The binder covered a largely helical surface of the UPF0033 domain-containing protein from Actinomycetes, where nonpolar side chains lay beside a lysine and an arginine, with loops around the edge. The binder was an antibody Fv, numbered here sequentially along each chain. All structures and binding changes were computed rather than measured, reflecting how a structure prediction model rated each variant's interface.

Target sequence: MSHVVDARGKRCPLPVIMLAKLAANQPPGTRIEVLADDPAAAVDIPAWCRMRGHTFVAAAGDAYTVELKG

Starting design: VH: QVQLVQSGAEVKKPGASVKVSCKASGYTFTDALINWVRQAPGQGLEWMGWISPYYGYTNYAQKVQGRVTMTADTSTSTAYMDLRSLRSDDTAVYYCAREALFDQPEYDSVWGQGTTVTVSS VL: DIVMTQTPLSLSVTPGQPASISCKSSQSLLLSDGIYMLYWYLQKPGQPPQLLIYKASNRASGVPDRFSGSGSGTDFTLKISRVEAEDVGIYYCMQDLGLTYTFGQGTKVEIK

The first design changed heavy-chain leucine 101 to tyrosine, and predicted affinity decreased sharply. The leucine, in CDR-H3, had only grazed the target's Ala20. The variant could not be placed reliably on the target, so it offered no contacts to compare, although a bulky ring may have lacked room so near the helix. The leucine was kept.

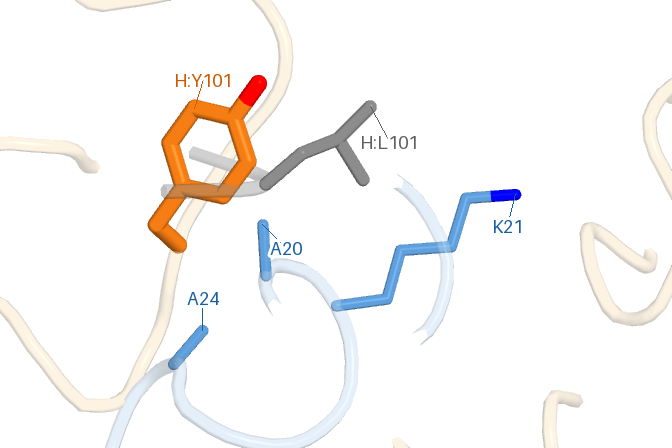
Heavy-chain leucine 101 to tyrosine, overlaid on the earlier pose, with the old side chain gray, the new one orange and target Ala20, Lys21 and Ala24 blue. The close-ups each come from a single predicted structure, whose polar contacts are dashed; a bond that most other predictions lack is treated as absent in the text.

The next design combined heavy-chain alanine 100 to leucine with heavy-chain aspartate 103 to proline, and predicted binding was improved. Neither residue at position 100 made a lasting target contact. Further along CDR-H3, Asp103 had rested against target Ala23 and hydrogen-bonded to Arg52 and His54, whereas Pro103 lay against target Ala24. Proline may have stiffened the loop in a useful shape, but the effects of the two mutations could not be separated. Both were carried forward.

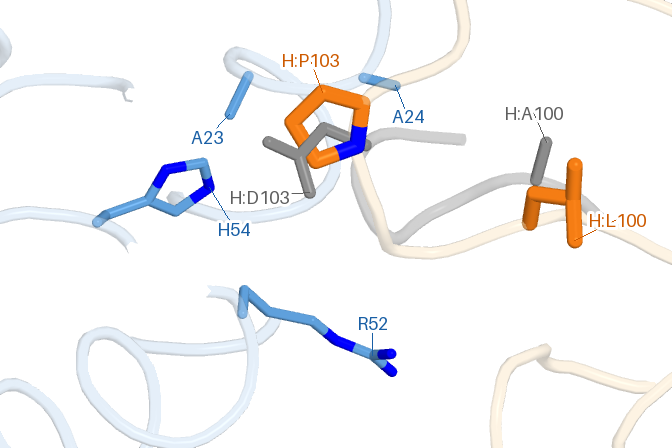
Heavy-chain alanine 100 to leucine and aspartate 103 to proline, with target Ala23, Ala24, Arg52 and His54.

On that background, mutating heavy-chain phenylalanine 102 to isoleucine greatly increased predicted affinity. Both side chains leaned on the target's Arg52, so a change of partner did not explain the gain. A branched aliphatic group perhaps fitted between CDR-H3 and the arginine better than a broad ring. This became the best design so far.

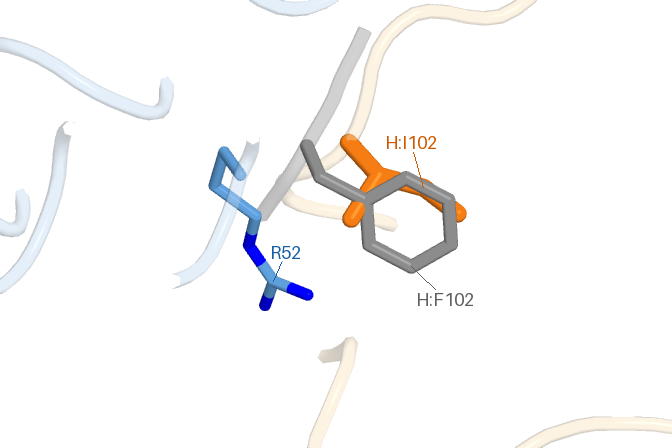
Heavy-chain phenylalanine 102 to isoleucine, beside target Arg52.

Changing light-chain aspartate 33 to glutamate reduced predicted binding. Either acid at this CDR-L1 position only brushed target His3. The mutation preserved the charge and added a methylene group, with no contact change to account for the loss, and the aspartate stayed.

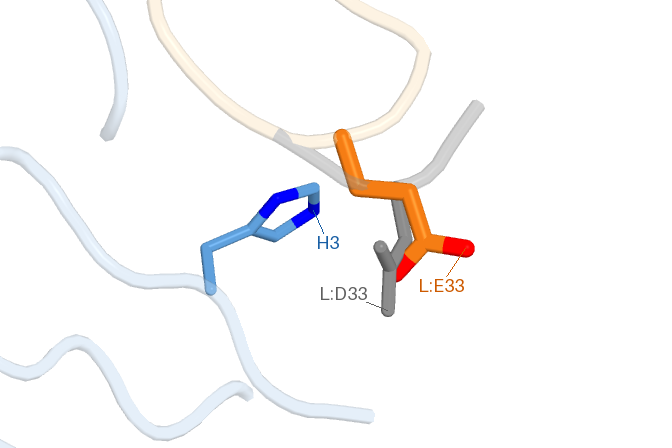
Light-chain aspartate 33 to glutamate, near target His3.

With light-chain tyrosine 36 mutated to asparagine, predicted binding was essentially unchanged. Neither residue engaged the target steadily from this part of CDR-L1. Contacts shifted elsewhere, with light-chain Asp33 gaining a hydrogen bond to target His3 and light-chain Leu31 leaving target Leu22, but these brought no net benefit. The mutation was not adopted.

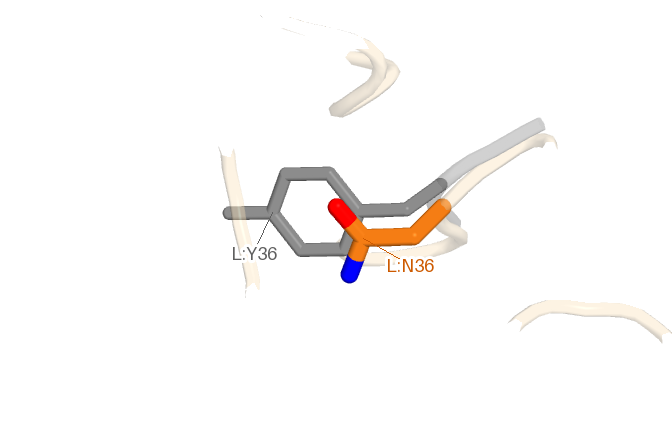
Light-chain tyrosine 36 to asparagine, with the earlier binder overlaid on the new pose and no target residue close enough to show.

Mutating light-chain serine 32 to aspartate left predicted affinity about the same. Both CDR-L1 residues touched and hydrogen-bonded to target His3, but the aspartate lacked the serine's bond to the backbone of target Val4. Light-chain contacts with target Lys21 also rearranged. The Val4 bond thus appeared dispensable, though the serine was retained.

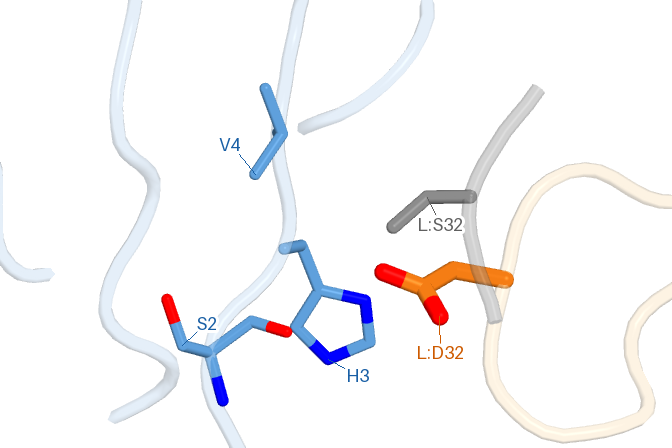
Light-chain serine 32 to aspartate, with target Ser2, His3 and Val4.

Another design paired heavy-chain aspartate 31 to glutamate with heavy-chain tyrosine 57 to aspartate, and predicted affinity decreased. In CDR-H1, the glutamate preserved the salt bridge to target Arg52. In CDR-H2, Tyr57 had covered target Pro13 and Leu14, while Asp57 reached only Pro13. A small charged group plausibly suited that nonpolar patch poorly, but neither mutation was tested alone, and light-chain contacts with target His3 were lost too. Both mutations were dropped.

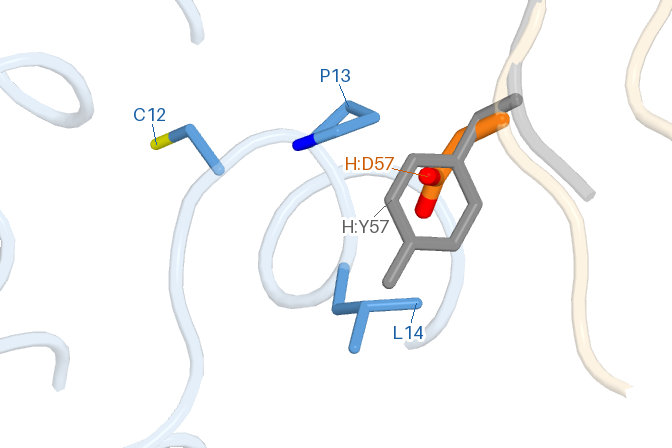
Heavy-chain tyrosine 57 to aspartate, with target Cys12, Pro13 and Leu14.

When heavy-chain aspartate 31 was changed to methionine, predicted binding was strongly reduced. Methionine still lay against target Arg52 but, being neutral, could not form the aspartate's salt bridge. This suggested that pairing with the arginine's charge mattered more here than simply touching it. The aspartate remained.

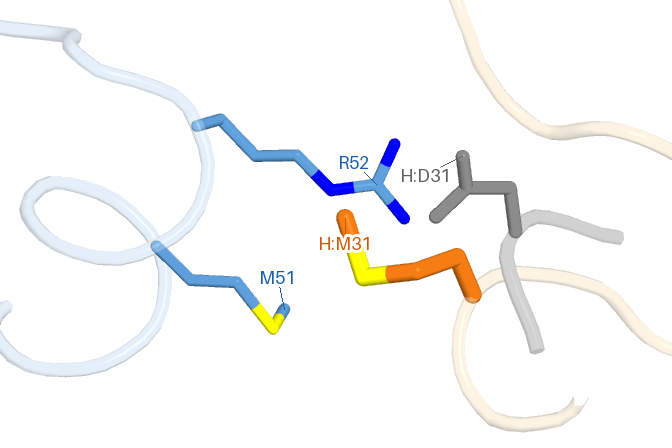
Heavy-chain aspartate 31 to methionine, beside target Met51 and Arg52.

Mutation of heavy-chain isoleucine 102 to proline caused a large decrease in predicted affinity. The isoleucine had rested on target Arg52, and the variant had no dependable modelled position on the target. Proline restricts the backbone and removes its amide hydrogen, so placing it directly before heavy-chain Pro103 may have distorted CDR-H3 as well as removing the branched side chain. Isoleucine was kept.

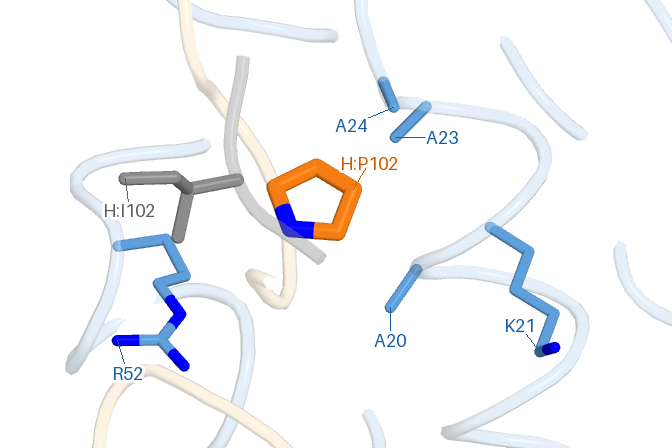
Heavy-chain isoleucine 102 to proline, with target Ala20, Lys21, Ala23, Ala24 and Arg52.

Changing heavy-chain glycine 56 to arginine made no appreciable difference to predicted binding. Neither residue held a contact with the target, so this CDR-H2 site probably had room for a long side chain in solvent. Light-chain Lys55 lost its hydrogen bond to the backbone of target Lys21 at no evident cost. The best design so far stayed as it was.

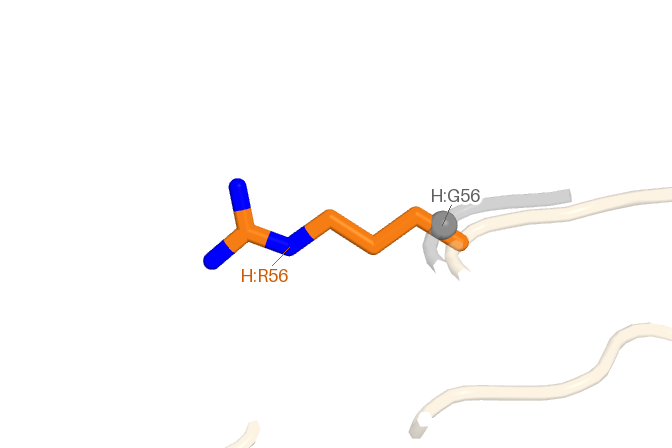
Heavy-chain glycine 56 to arginine, with no target residue near enough to show.

After light-chain tyrosine 54 was mutated to phenylalanine, predicted affinity held roughly level. This framework tyrosine had only skimmed target Asn25, and phenylalanine settled more closely against it. The hydroxyl therefore seemed unnecessary, but the closer contact brought no clear advantage, and the mutation was left out.

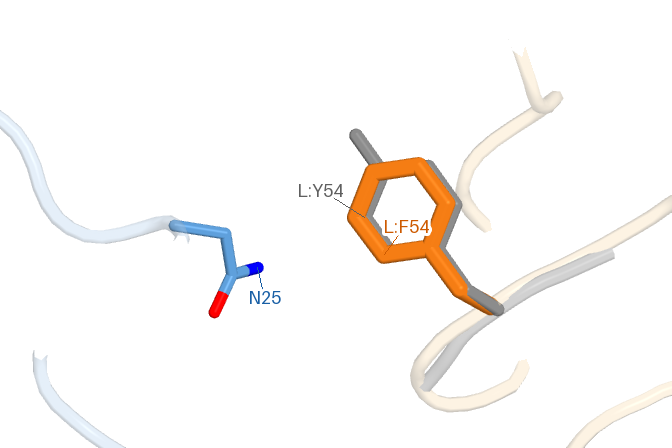
Light-chain tyrosine 54 to phenylalanine, beside target Asn25.

The design changing heavy-chain glutamine 104 to tryptophan showed reduced predicted binding. The glutamine's backbone had hydrogen-bonded to the backbone of target Ala24. Tryptophan instead spread across target Asn25, Gln26, Pro27 and Pro28, while heavy-chain Leu101 lost contact with target Lys21. The large ring may have drawn CDR-H3 out of its seat on the helix, outweighing the extra surface covered. Glutamine was retained.

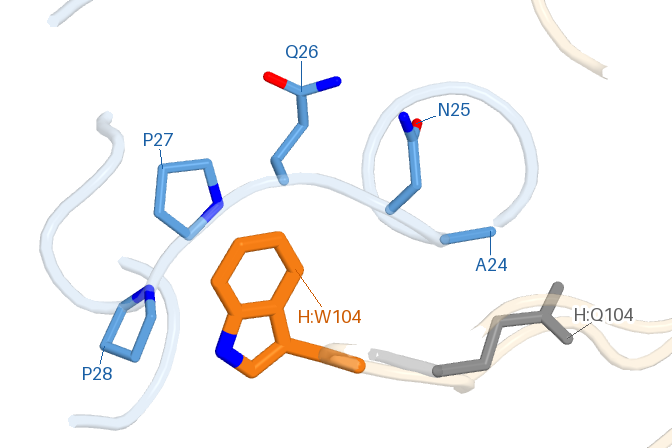
Heavy-chain glutamine 104 to tryptophan, with target Ala24 through Pro28.

Combining heavy-chain leucine 100 to aspartate with light-chain lysine 55 to glutamine decreased predicted affinity steeply. Heavy-chain position 100 made only glancing contact with target Ala24 either way. In CDR-L2, glutamine stayed against target Asn25 but lacked the lysine's hydrogen bonds to that residue and to the backbone of target Lys21. The cost could have come from those lost bonds, from a new negative charge within CDR-H3, or from both. Neither mutation was carried forward.

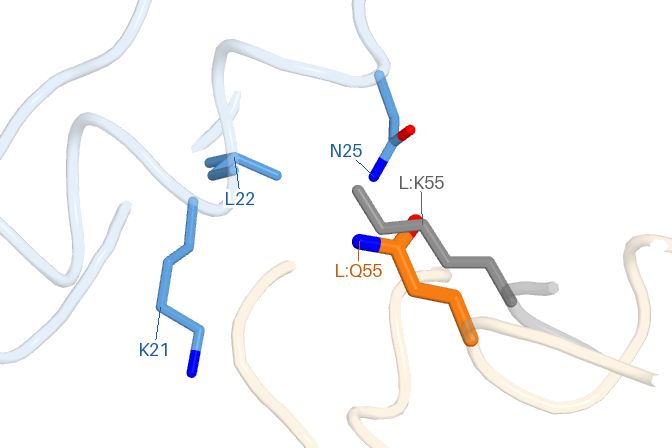
Light-chain lysine 55 to glutamine, with target Lys21, Leu22 and Asn25.

Mutating heavy-chain aspartate 31 to tyrosine reduced predicted binding. The ring lay against target Arg52 in place of the salt bridge. The loss was smaller than with methionine, but both neutral replacements pointed to a preference for an acid here, and the aspartate again stayed.

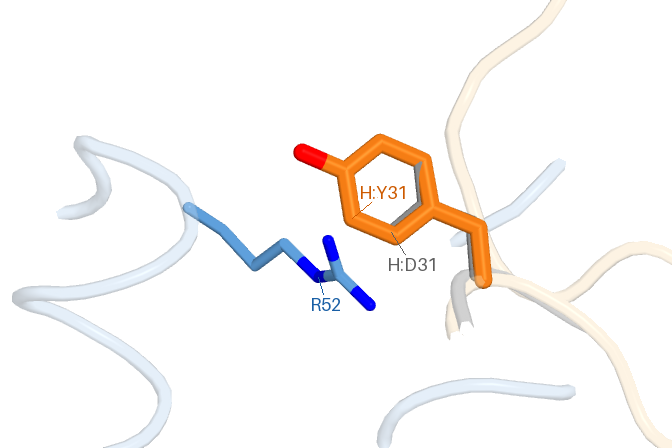
Heavy-chain aspartate 31 to tyrosine, beside target Arg52.

With heavy-chain tyrosine 55 changed to phenylalanine, predicted affinity decreased greatly. This CDR-H2 ring kept its contacts with target Val16 and Ile17 but lost Pro13, and nearby heavy-chain Tyr57 exchanged target Leu14 for Cys12. The hydroxyl may have helped position the loop. However, a hydrogen bond from Tyr55 to the backbone of target Asp44, seen at the start, was not evident in the best design so far, so the contacts did not fully explain the loss. Tyrosine was kept.

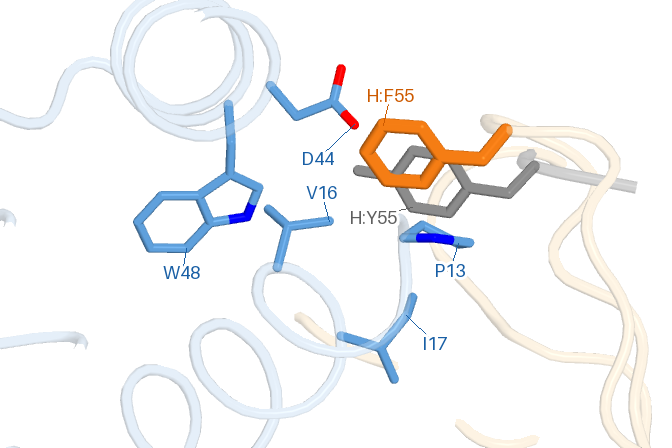
Heavy-chain tyrosine 55 to phenylalanine, with target Pro13, Val16, Ile17, Asp44 and Trp48.

Changing heavy-chain threonine 58 to proline improved predicted binding. Neither residue made a persistent target contact, and the light chain even lost some interactions with target His3, Val4 and Lys21, so the contacts did not explain the gain. Proline may have steadied CDR-H2 beside its contacting tyrosines. The mutation was carried forward.

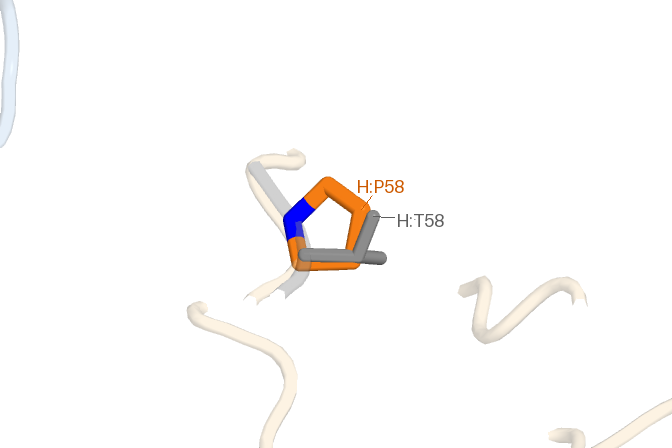
Heavy-chain threonine 58 to proline, with no target residue close enough to show.

That design was the best overall, with a confidently modelled interface and predicted binding greatly improved over the start. It carried four heavy-chain mutations: alanine 100 to leucine, phenylalanine 102 to isoleucine, aspartate 103 to proline and threonine 58 to proline.

Final design: VH: QVQLVQSGAEVKKPGASVKVSCKASGYTFTDALINWVRQAPGQGLEWMGWISPYYGYPNYAQKVQGRVTMTADTSTSTAYMDLRSLRSDDTAVYYCARELLIPQPEYDSVWGQGTTVTVSS VL: DIVMTQTPLSLSVTPGQPASISCKSSQSLLLSDGIYMLYWYLQKPGQPPQLLIYKASNRASGVPDRFSGSGSGTDFTLKISRVEAEDVGIYYCMQDLGLTYTFGQGTKVEIK

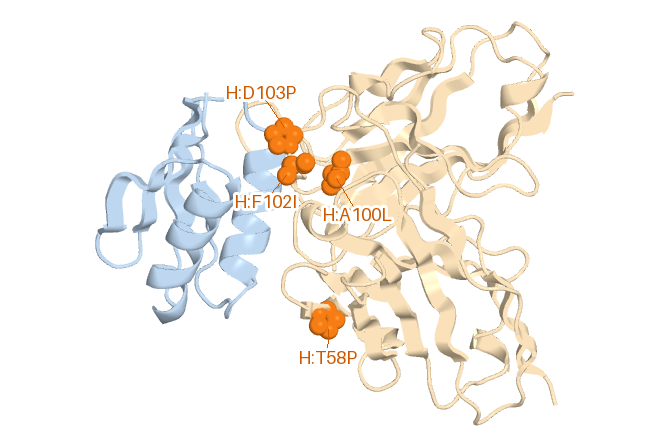
The whole final complex, with the target pale blue, the binder pale orange and side chains that differ from the start as orange spheres.

Taken together, the predictions favored nonpolar coverage of this surface, with acids paired to the target's Arg52 and Lys21. On the heavy chain, that meant Asp31 and a branched Ile102 at target Arg52, Tyr55 and Tyr57 over the target patch of Pro13, Leu14, Val16 and Ile17, and an aliphatic Leu101 against target Ala20 and Lys21. Heavy-chain Pro58 was favored, as were Leu100 and Pro103 as a pair. Target Lys21 was also held by heavy-chain Glu99 and light-chain Asp96 and Tyr101, none of which was varied, while light-chain Lys55 hydrogen-bonded to target Asn25.

The predictions disfavored heavy-chain changes that neutralized position 31, put large rings at 101 or 104, placed proline at 102 or removed the hydroxyl at 55, along with a longer acid at light-chain 33. Acids at heavy-chain 57 and 100 and glutamine at light-chain 55 remained suspect, having been tested only in pairs. Light-chain 32, 36 and 54 and heavy-chain 56 each tolerated the one replacement tried, without a predicted gain.